# Design review: an antibody Fv against a DUF7455 domain-containing protein

Target, a DUF7455 domain-containing protein from Actinomycetes: MTTLTEETTRSTFTAADRCDACGAQAYVRVDMEAGQLMFCAHHARKFSSKISEVALSVIDETEMVAR

Starting Fv: VH: QVQLEQSGAEVKKPGSSVKVSCKASGPTKSPPMLSWVRQAPGQGLEWMGRIIRLFDNPNYAQKFQGRVTFTADKSTATSYMELRSLKSEDTAVYYCARTSKNPRTAGLDVWGLGTTVTVSS VL: DIVMTQSPLSLPVIPGEPASISCRSSQSNLDSPYRNFLDWYLQKPGQSPQLLIYLVSNRFSGVPDRFSGSGSGTDFTLTISRVEAEDVGVYYCLQQFSVDSITFGGGTKLEIK

Computed backbone of the complex, before any changes:
């Protein structure tokens, strides 16, 4: 018997994921050795140089934002 | 495990400032977020604010806005809390605490031992 | 500002008996994206606080399973199924329902009769 259930959401982020700088919805996750941070599109751009310097990996879903 | 080492006790006069340090040590790098909490004698815990250390991005509780400054030194894993214009009501133990944030763990999971600040004439 | 009201203020308990500590918020968190950001801390005599429960109901590493948390909206509860002597101290809830309002409850002192 084949189950017809399918996963319809593929986003890493939910509405509960908030920017650590301002509390707006997060679209970027920065993974570092000591932990992780989340940022909205605005703060991800503001901090982009520092993120590049310190991140072990980055999940960036800002293309999902209309701007 | 991360350990948080705080500076020693301070005795201050009203009107002065105090700067408490908090240094992360242990096998891991310093925490990305650090919170400051105080406790007056015989009283409960009071959240003062937090800093996103590597991004120098502080957030202060409204009560302390304008009187407190959080800073961090990326190279030494040391963070600082400076409270200005001290009053007797600022007599308290001041704690730093790591704010761990990820989907599986959130909260103030590592605490310093506290720094006693006494404000008296 | 969100005020967290803890009850009781003092809770004398016989070892081996259950205990229940309440935190009630002045505002509902049901519409908040941070609605589950409610922690519990224990401060044993002479010690720094320690995390017990995060995100309403998750036990922190090393916390015995006799501790459990529950609640939603305005009402949150910490339950200890069987109190032991090492559980004495002051319990605090911490709410982080918004970036602008992060507050502790007033504390509940648990003591052995």
């Amino acid at each position: 018997m084949t189950t017809l259930t399918e996963e319809t959401t593929r986003s890493t982020f939910t509405a509960a994921d908030r920017c650590d700088a301002c509390g707006a919805q997060a679209y970027v996750r920065v993974d570092m050795e000591a932990g992780q941070l989340m940022f909205c599109a605005h703060h991800a751009r503001k901090f982009s140089s520092k993120i590049s310097e310190v991140a072990l990996s980055v999940i960036d879903e800002t293309e999902m934002v209309a701007r | 495990q991360v350990q948080l080492e705080q500076s020693g006790a301070e005795v201050k006069k009203p009107g002065s400032s105090v700067k408490v340090s908090c240094k992360a040590s242990g096998p891991t790098k310093s925490p990305p977020m650090l919170s400051w909490v105080r406790q007056a004698p015989g009283q409960g815990l009071e959240w003062m604010g937090r800093i996103i250390r590597l991004f120098d991005n502080p957030n202060y509780a409204q009560k302390f806005q304008g009187r407190v400054t959080f800073t961090a030194d990326k190279s030494t894993a040391t963070s600082y809390m400076e409270l200005r214009s001290l009053k007797s009501e600022d007599t308290a133990v001041y704690y730093c605490a790591r704010t761990s944030k990820n989907p599986r763990t959130a909260g103030l999971d590592v605490w310093g031992l506290g720094t006693t600040v006494t404000v008296s004439s | 500002d969100i005020v967290m009201t803890q009850s009781p203020l003092s809770l004398p308990v016989i070892p081996g008996e259950p205990a229940s500590i309440s935190c009630r918020s002045s505002q509902s968190n049901l519409d908040s994206p941070y609605r589950n950001f409610l922690d519990w801390y224990l401060q044993k005599p002479g010690q720094s606080p320690q995390l017990l429960i995060y995100l309403v109901s998750n036990r922190f590493s090393g916390v015995p399973d006799r501790f459990s948390g529950s609640g939603s909206g305005t009402d949150f509860t910490l339950t200890i199924s069987r109190v032991e002597a090492e559980d004495v101290g002051v319990y605090y809830c911490l709410q982080q329902f918004s970036v602008d309002s992060i507050t502790f409850g007033g504390g509940t002192k648990l003591e052995i009769k």

The site combined a loop running from Arg18 to Gly23 with a hydrophobic patch formed by strand residues Leu37 and Phe39 and helical residues Phe47, Ile51 and Val54. The heavy chain made most of the starting contacts, while the light chain touched the loop.

Binder residues carry H: or L: for the heavy or light chain, and target residues have no prefix. Numbering is sequential along each chain. All structures and binding effects are model predictions, so experiments might show something different.

## 1. H:R50T and H:F55E

Computed binding went down sharply with H:R50T and H:F55E. In CDR-H2, H:Arg50 had hydrogen-bonded to the Asp20 backbone, and H:Phe55 had rested against Leu37, Phe39, Phe47, Lys50 and Ile51. The variant could not be placed reliably. Burying a carboxylate in that hydrophobic patch would probably be costly, although losing the arginine may also have mattered.

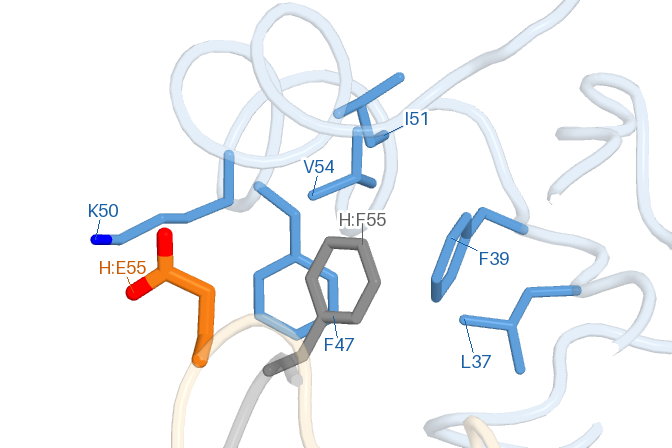
H:F55E is shown with Leu37, Phe39, Phe47 and Ile51, with the old side chain gray, the new one orange and target residues blue. Throughout, dashed lines are the polar contacts of just the one model drawn; the text goes by what most predictions agree on, which may be fewer bonds.

## 2. H:P32R, H:F55Y and L:Y34E

Together, H:P32R, H:F55Y and L:Y34E scored far below the baseline. H:Pro32 had touched Met32, Ala34 and Leu37, while L:Tyr34 had met Arg18 and Gly23. No dependable binding mode emerged. An arginine beside nonpolar side chains, a hydroxyl in the hydrophobic patch and the loss of a light-chain ring were all plausible causes.

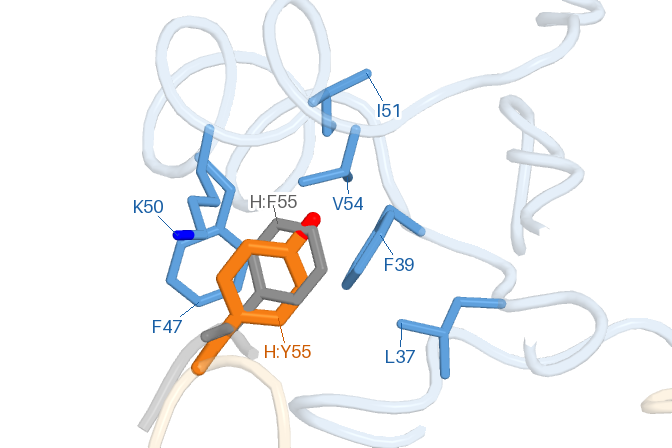
H:F55Y is shown with Leu37, Phe39, Phe47 and Lys50.

## 3. H:M33F, H:K101Y and L:P33A

The swaps H:M33F, H:K101Y and L:P33A left computed binding about level and were not kept. H:Phe33 touched Asp20 and Leu37 as methionine had, suggesting room for another hydrophobic shape. H:Tyr101 made no lasting contact where lysine had grazed Gln36. L:Ala33 kept Arg18 and added Ala16, while elsewhere H:Leu54 reached Lys50 and H:Ile52 lost Ala21.

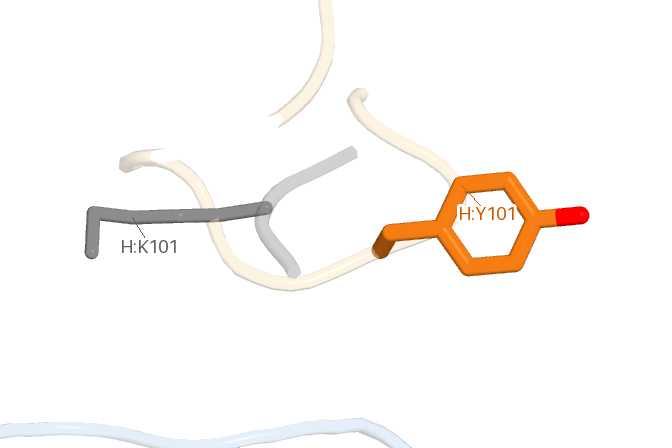
H:K101Y is shown with the old binder laid onto the new pose and no target residue near enough to draw.

## 4. H:K29D and H:I52D

The pair H:K29D and H:I52D was expected to reduce affinity greatly. H:Lys29 had lain against Glu33, and H:Ile52 against Asp20, Ala21 and Leu37. Each swap put an acid where the target already offered one, so charge repulsion was a reasonable explanation, though the resulting pose was too uncertain to check it.

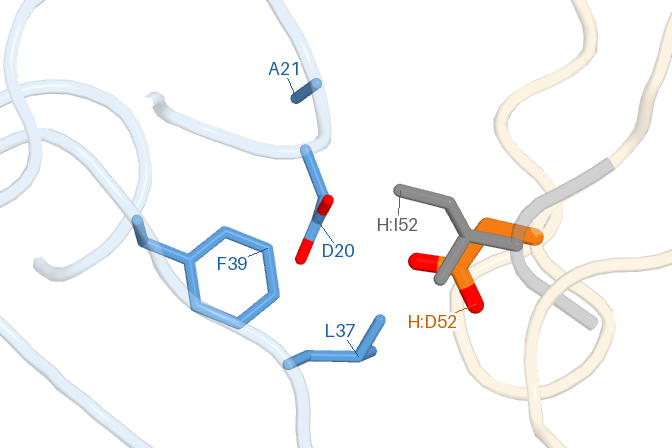
H:I52D is shown with Asp20, Ala21, Leu37 and Phe39.

## 5. H:I52K, H:P103I and L:Y34W

With H:I52K, H:P103I and L:Y34W, the design scored far below the baseline. It had no well-defined placement on the target. Lysine might have complemented Asp20, but it replaced a branched hydrocarbon that also met Ala21 and Leu37. Removing the CDR-H3 proline near Gln36 or enlarging the light-chain ring could equally have disturbed the fit.

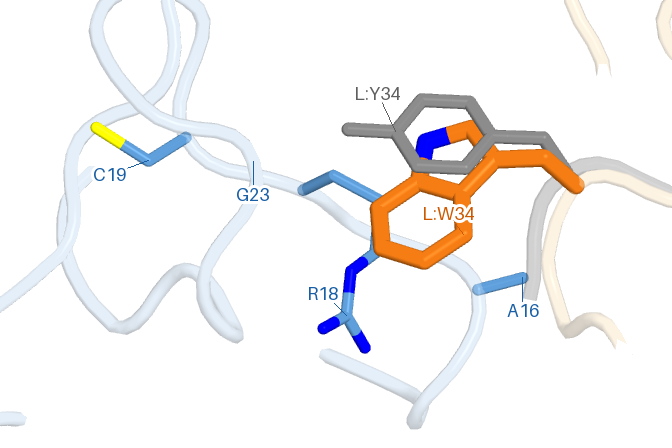
L:Y34W is shown with Ala16, Arg18, Cys19 and Gly23, with the variant laid onto the earlier design's pose.

## 6. H:N57H

Computed binding went up with H:N57H alone, and this design became the baseline. The CDR-H2 asparagine had touched only Phe47. Histidine kept that contact, settled against Ala21 and hydrogen-bonded to its backbone. The imidazole probably suited this junction of loop and helix because it offered both a flat face for packing and nitrogens for hydrogen bonding.

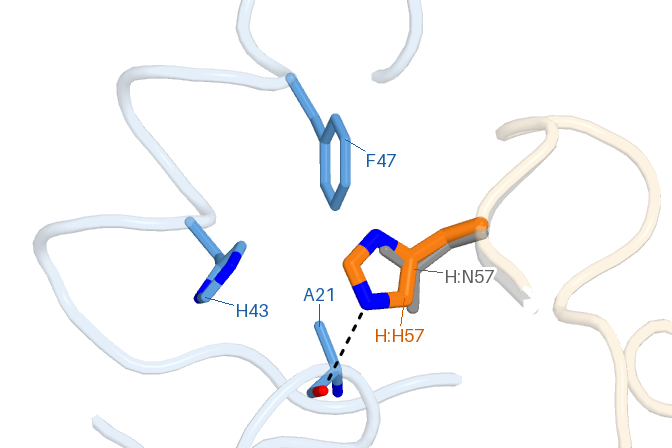
H:N57H is shown with Ala21, His43 and Phe47.

## 7. H:I52L, H:L54I and L:P33A

The combination of H:I52L, H:L54I and L:P33A was expected to enhance affinity, and all three swaps were carried forward. H:Leu52 kept Asp20 and Ala21 but gave up Leu37, H:Ile54 met Lys50 instead of Val54, and L:Ala33 only brushed Arg18.

The new contacts lay mostly elsewhere. H:Lys101 formed a backbone-to-backbone hydrogen bond with Gln36, H:Arg104 made a salt bridge with Asp17, and L:Arg35 replaced L:Tyr34 against Arg18. Small changes in shape may have let CDR-H3 seat more closely, but no single swap could be credited.

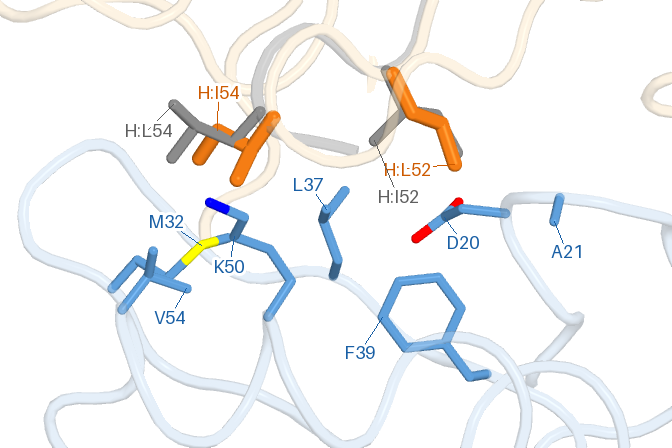
H:I52L and H:L54I are shown with Asp20, Ala21, Leu37, Lys50 and Val54.

## 8. H:S30T and H:N59S

A variant carrying H:S30T and H:N59S scored below the baseline. H:Thr30 skimmed Ala34 just as serine had. In the baseline H:Asn59 hydrogen-bonded to the Ala21 backbone, which the shorter serine hardly reached, and the H:Arg104 salt bridge with Asp17 also disappeared. These polar losses may have outweighed the new contact between H:Pro32 and Met32.

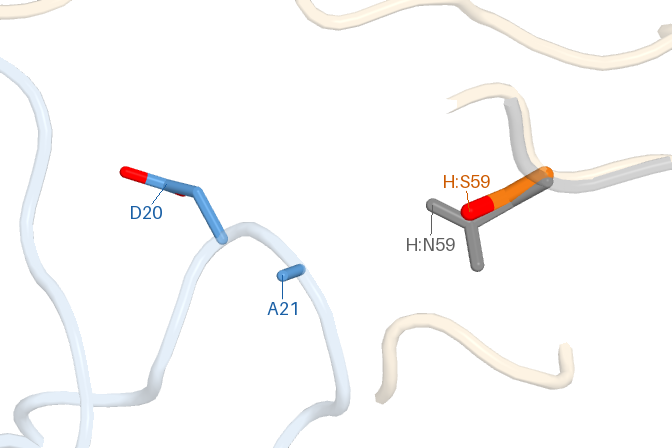
H:N59S is shown with Asp20 and Ala21.

## 9. H:K29F, H:H57T and L:Y34R

Computed binding went down after H:K29F, H:H57T and L:Y34R. H:Phe29 gave up the lysine's salt bridge with Glu33. H:Thr57 scarcely reached Ala21 and Phe47, and neither it nor H:Asn59 retained a hydrogen bond to Ala21. L:Arg34 came against Arg18, bringing like charges together. A looser hold on Ala21 was one plausible cause among several.

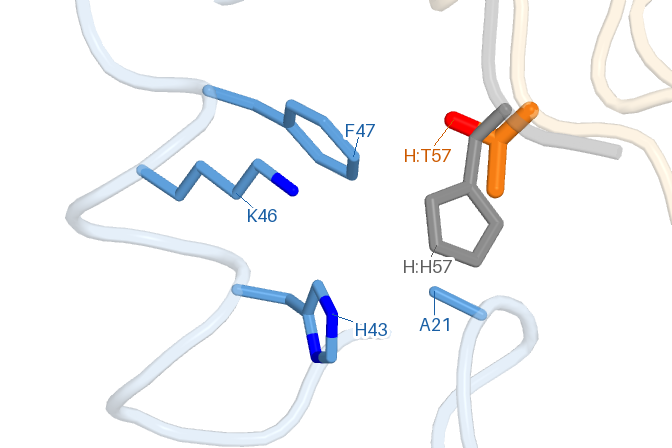
H:H57T is shown with Ala21, His43, Lys46 and Phe47.

## 10. H:N102S

The single swap H:N102S scored about the same as the baseline and was not adopted. The CDR-H3 asparagine had only grazed Gln36, and serine made no persistent contact, consistent with a peripheral position. The H:Arg104 salt bridge with Asp17 was lost as light-chain contacts rearranged, suggesting that this bridge was dispensable.

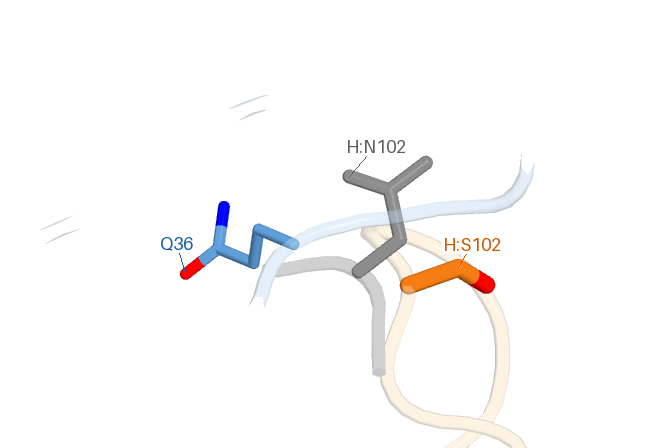
H:N102S is shown with Gln36.

## 11. L:V99R

On its own, L:V99R was expected to reduce affinity. The CDR-L3 valine had covered Cys22 and Gly23, whereas arginine kept only Cys22. L:Tyr34 picked up Arg18 and Gly23, hydrogen-bonding to the latter's backbone, while H:Lys29 lost its salt bridge. A compact nonpolar side chain probably fitted this part of the loop better than a long, charged one.

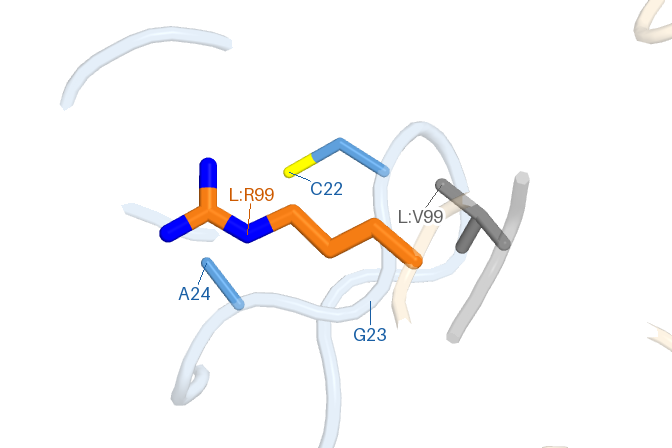
L:V99R is shown with Cys22, Gly23 and Ala24, with the old binder laid onto the new pose.

## 12. H:M33K, H:F55I and L:S32Y

Combining H:M33K, H:F55I and L:S32Y brought computed binding down. H:Lys33 and H:Arg50 both gained salt bridges with Asp20, and L:Tyr32 stayed marginal, like the serine before it. H:Ile55 added a backbone hydrogen bond with Lys50 but no longer reached Leu37 or Ile51. The new polar contacts may have failed to repay thinner coverage of the hydrophobic patch and the lost salt bridge to Glu33.

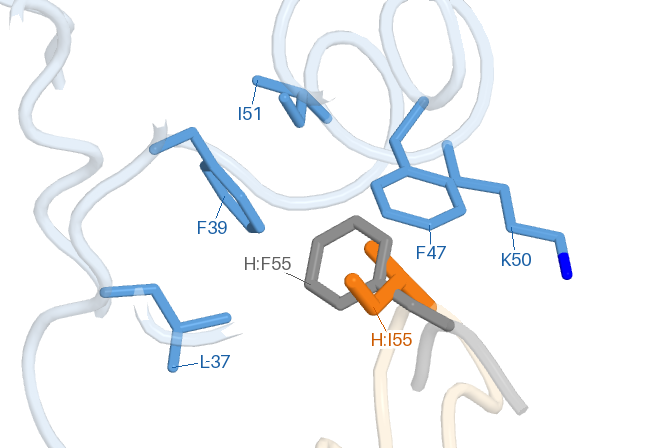
H:F55I is shown with Leu37, Phe39, Phe47, Lys50 and Ile51.

## 13. H:H57M and H:P103T

The design with H:H57M and H:P103T scored far below the baseline. H:Met57 touched Ala21, His43 and Phe47 but lacked histidine's hydrogen bond, and H:Thr103 lost the proline's contact with Gln36. The missing bond or a more flexible CDR-H3 could have contributed, although these modest contact changes did not fully explain so large a drop.

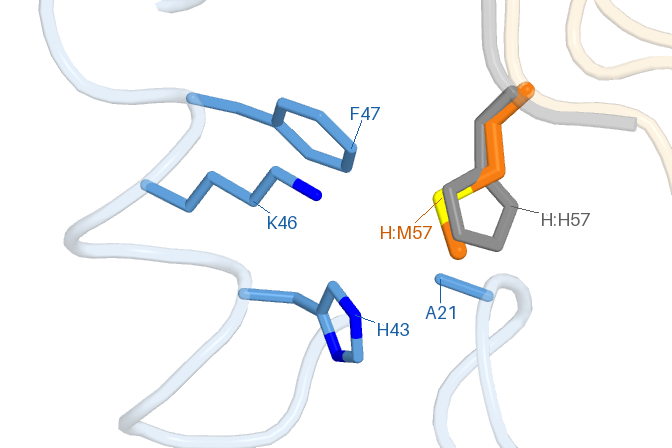
H:H57M is shown with Ala21, His43, Lys46 and Phe47.

## 14. H:L52G

Computed binding went down steeply with H:L52G alone. Leucine had filled the space against Asp20 and Ala21, and without it the complex had no trustworthy pose. Glycine probably left a cavity and loosened CDR-H2. A need for nonpolar bulk here would also fit the earlier variants carrying aspartate or lysine.

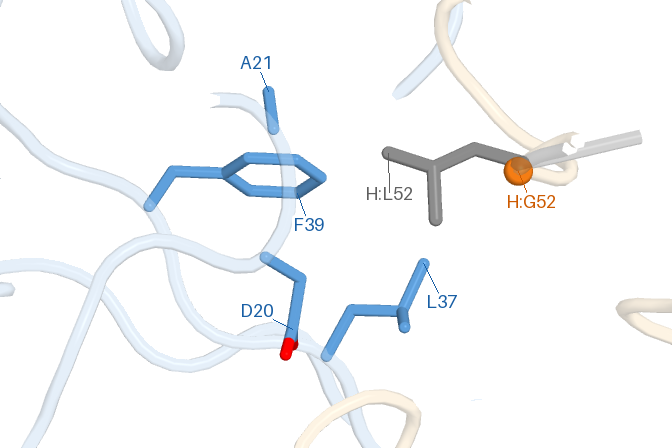
H:L52G is shown with Asp20, Ala21, Leu37 and Phe39, with the variant laid onto the earlier design's pose.

## 15. H:N102H

Predicted affinity was essentially unchanged by H:N102H, so the baseline stood. Histidine, like asparagine, only brushed Gln36, which agreed with the serine result in suggesting that this side chain contributed little. The H:Lys29 salt bridge with Glu33 disappeared at no evident net cost.

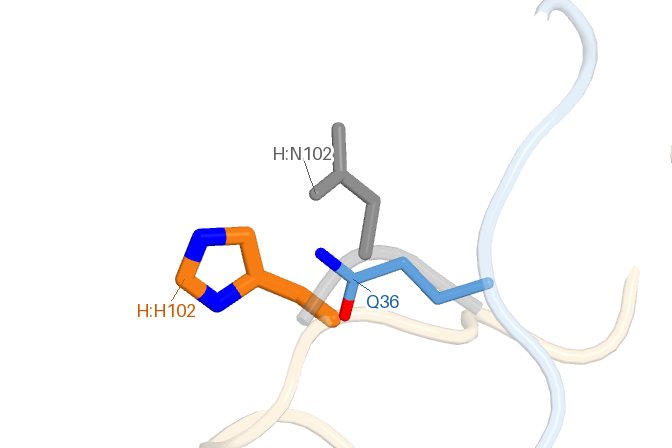
H:N102H is shown with Gln36.

## 16. H:M33I and L:D100S

With H:M33I and L:D100S, the design scored above the baseline, and both swaps were kept. In CDR-H1, methionine had lain against Asp20, whereas isoleucine met Leu37, a more natural hydrophobic partner. Neither L:Asp100 nor L:Ser100 held a lasting contact, though removing a negative charge might have eased the approach to a loop bearing Asp17 and Asp20. L:Ala33 and L:Tyr34 took over Arg18 from L:Arg35, and the Glu33 salt bridge was lost. The two swaps' effects could not be separated.

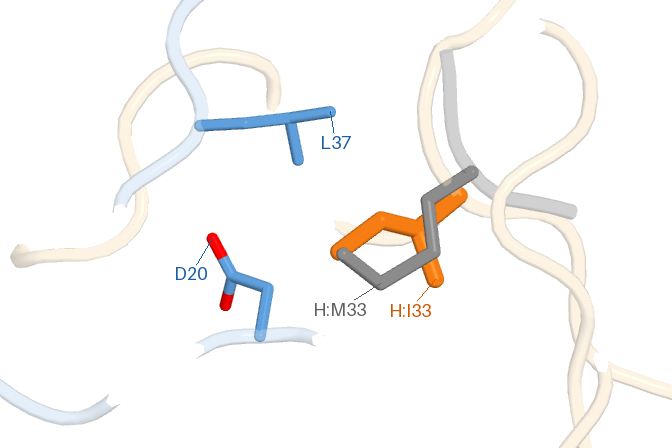
H:M33I is shown with Asp20 and Leu37.

## The final design

The best design came from trial 16 and scored far above the start, with a confidently predicted interface. It carried H:M33I, H:I52L, H:L54I, H:N57H, L:P33A and L:D100S.

Final Fv: VH: QVQLEQSGAEVKKPGSSVKVSCKASGPTKSPPILSWVRQAPGQGLEWMGRILRIFDHPNYAQKFQGRVTFTADKSTATSYMELRSLKSEDTAVYYCARTSKNPRTAGLDVWGLGTTVTVSS VL: DIVMTQSPLSLPVIPGEPASISCRSSQSNLDSAYRNFLDWYLQKPGQSPQLLIYLVSNRFSGVPDRFSGSGSGTDFTLTISRVEAEDVGVYYCLQQFSVSSITFGGGTKLEIK

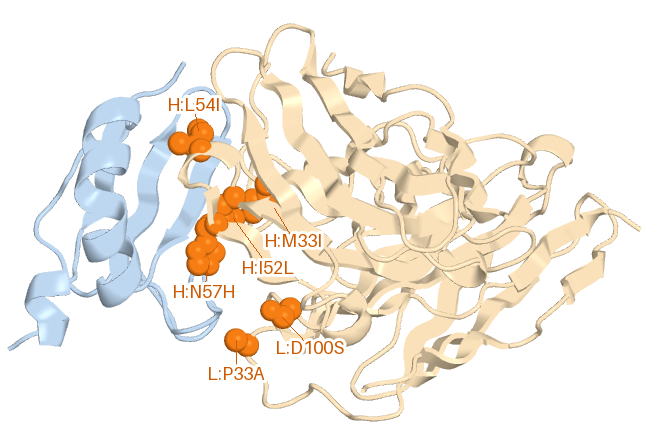
The whole final complex is shown with the target pale blue, the binder pale orange and side chains that differ from the start as orange spheres.

## What this target wants from a binder

The predictions favored an interface centered on CDR-H2. Single swaps gave the clearest support for an aliphatic side chain at H:52 against Asp20 and Ala21, histidine at H:57 between the Ala21 backbone and Phe47, and, in the light chain, valine over arginine at L:99 beside Cys22.

Evidence from combined swaps was less direct. It favored H:Phe55 across the hydrophobic patch, H:Pro32 and H:Ile33 on Leu37, H:Ile54 along the helix, and H:Arg50 and H:Asn59 hydrogen-bonding to the loop backbone. CDR-H3 met Gln36 through H:Pro103 and the H:Lys101 backbone, while H:102 tolerated both replacements tried.

The predictions disfavored glycine at H:52, along with combinations that put charge at H:32, H:33, H:52 or H:55 or gave up hydrogen bonds to Ala21. Salt bridges came and went without reliably tracking computed binding. The favored designs paired close nonpolar packing with hydrogen bonds to the target's exposed backbone.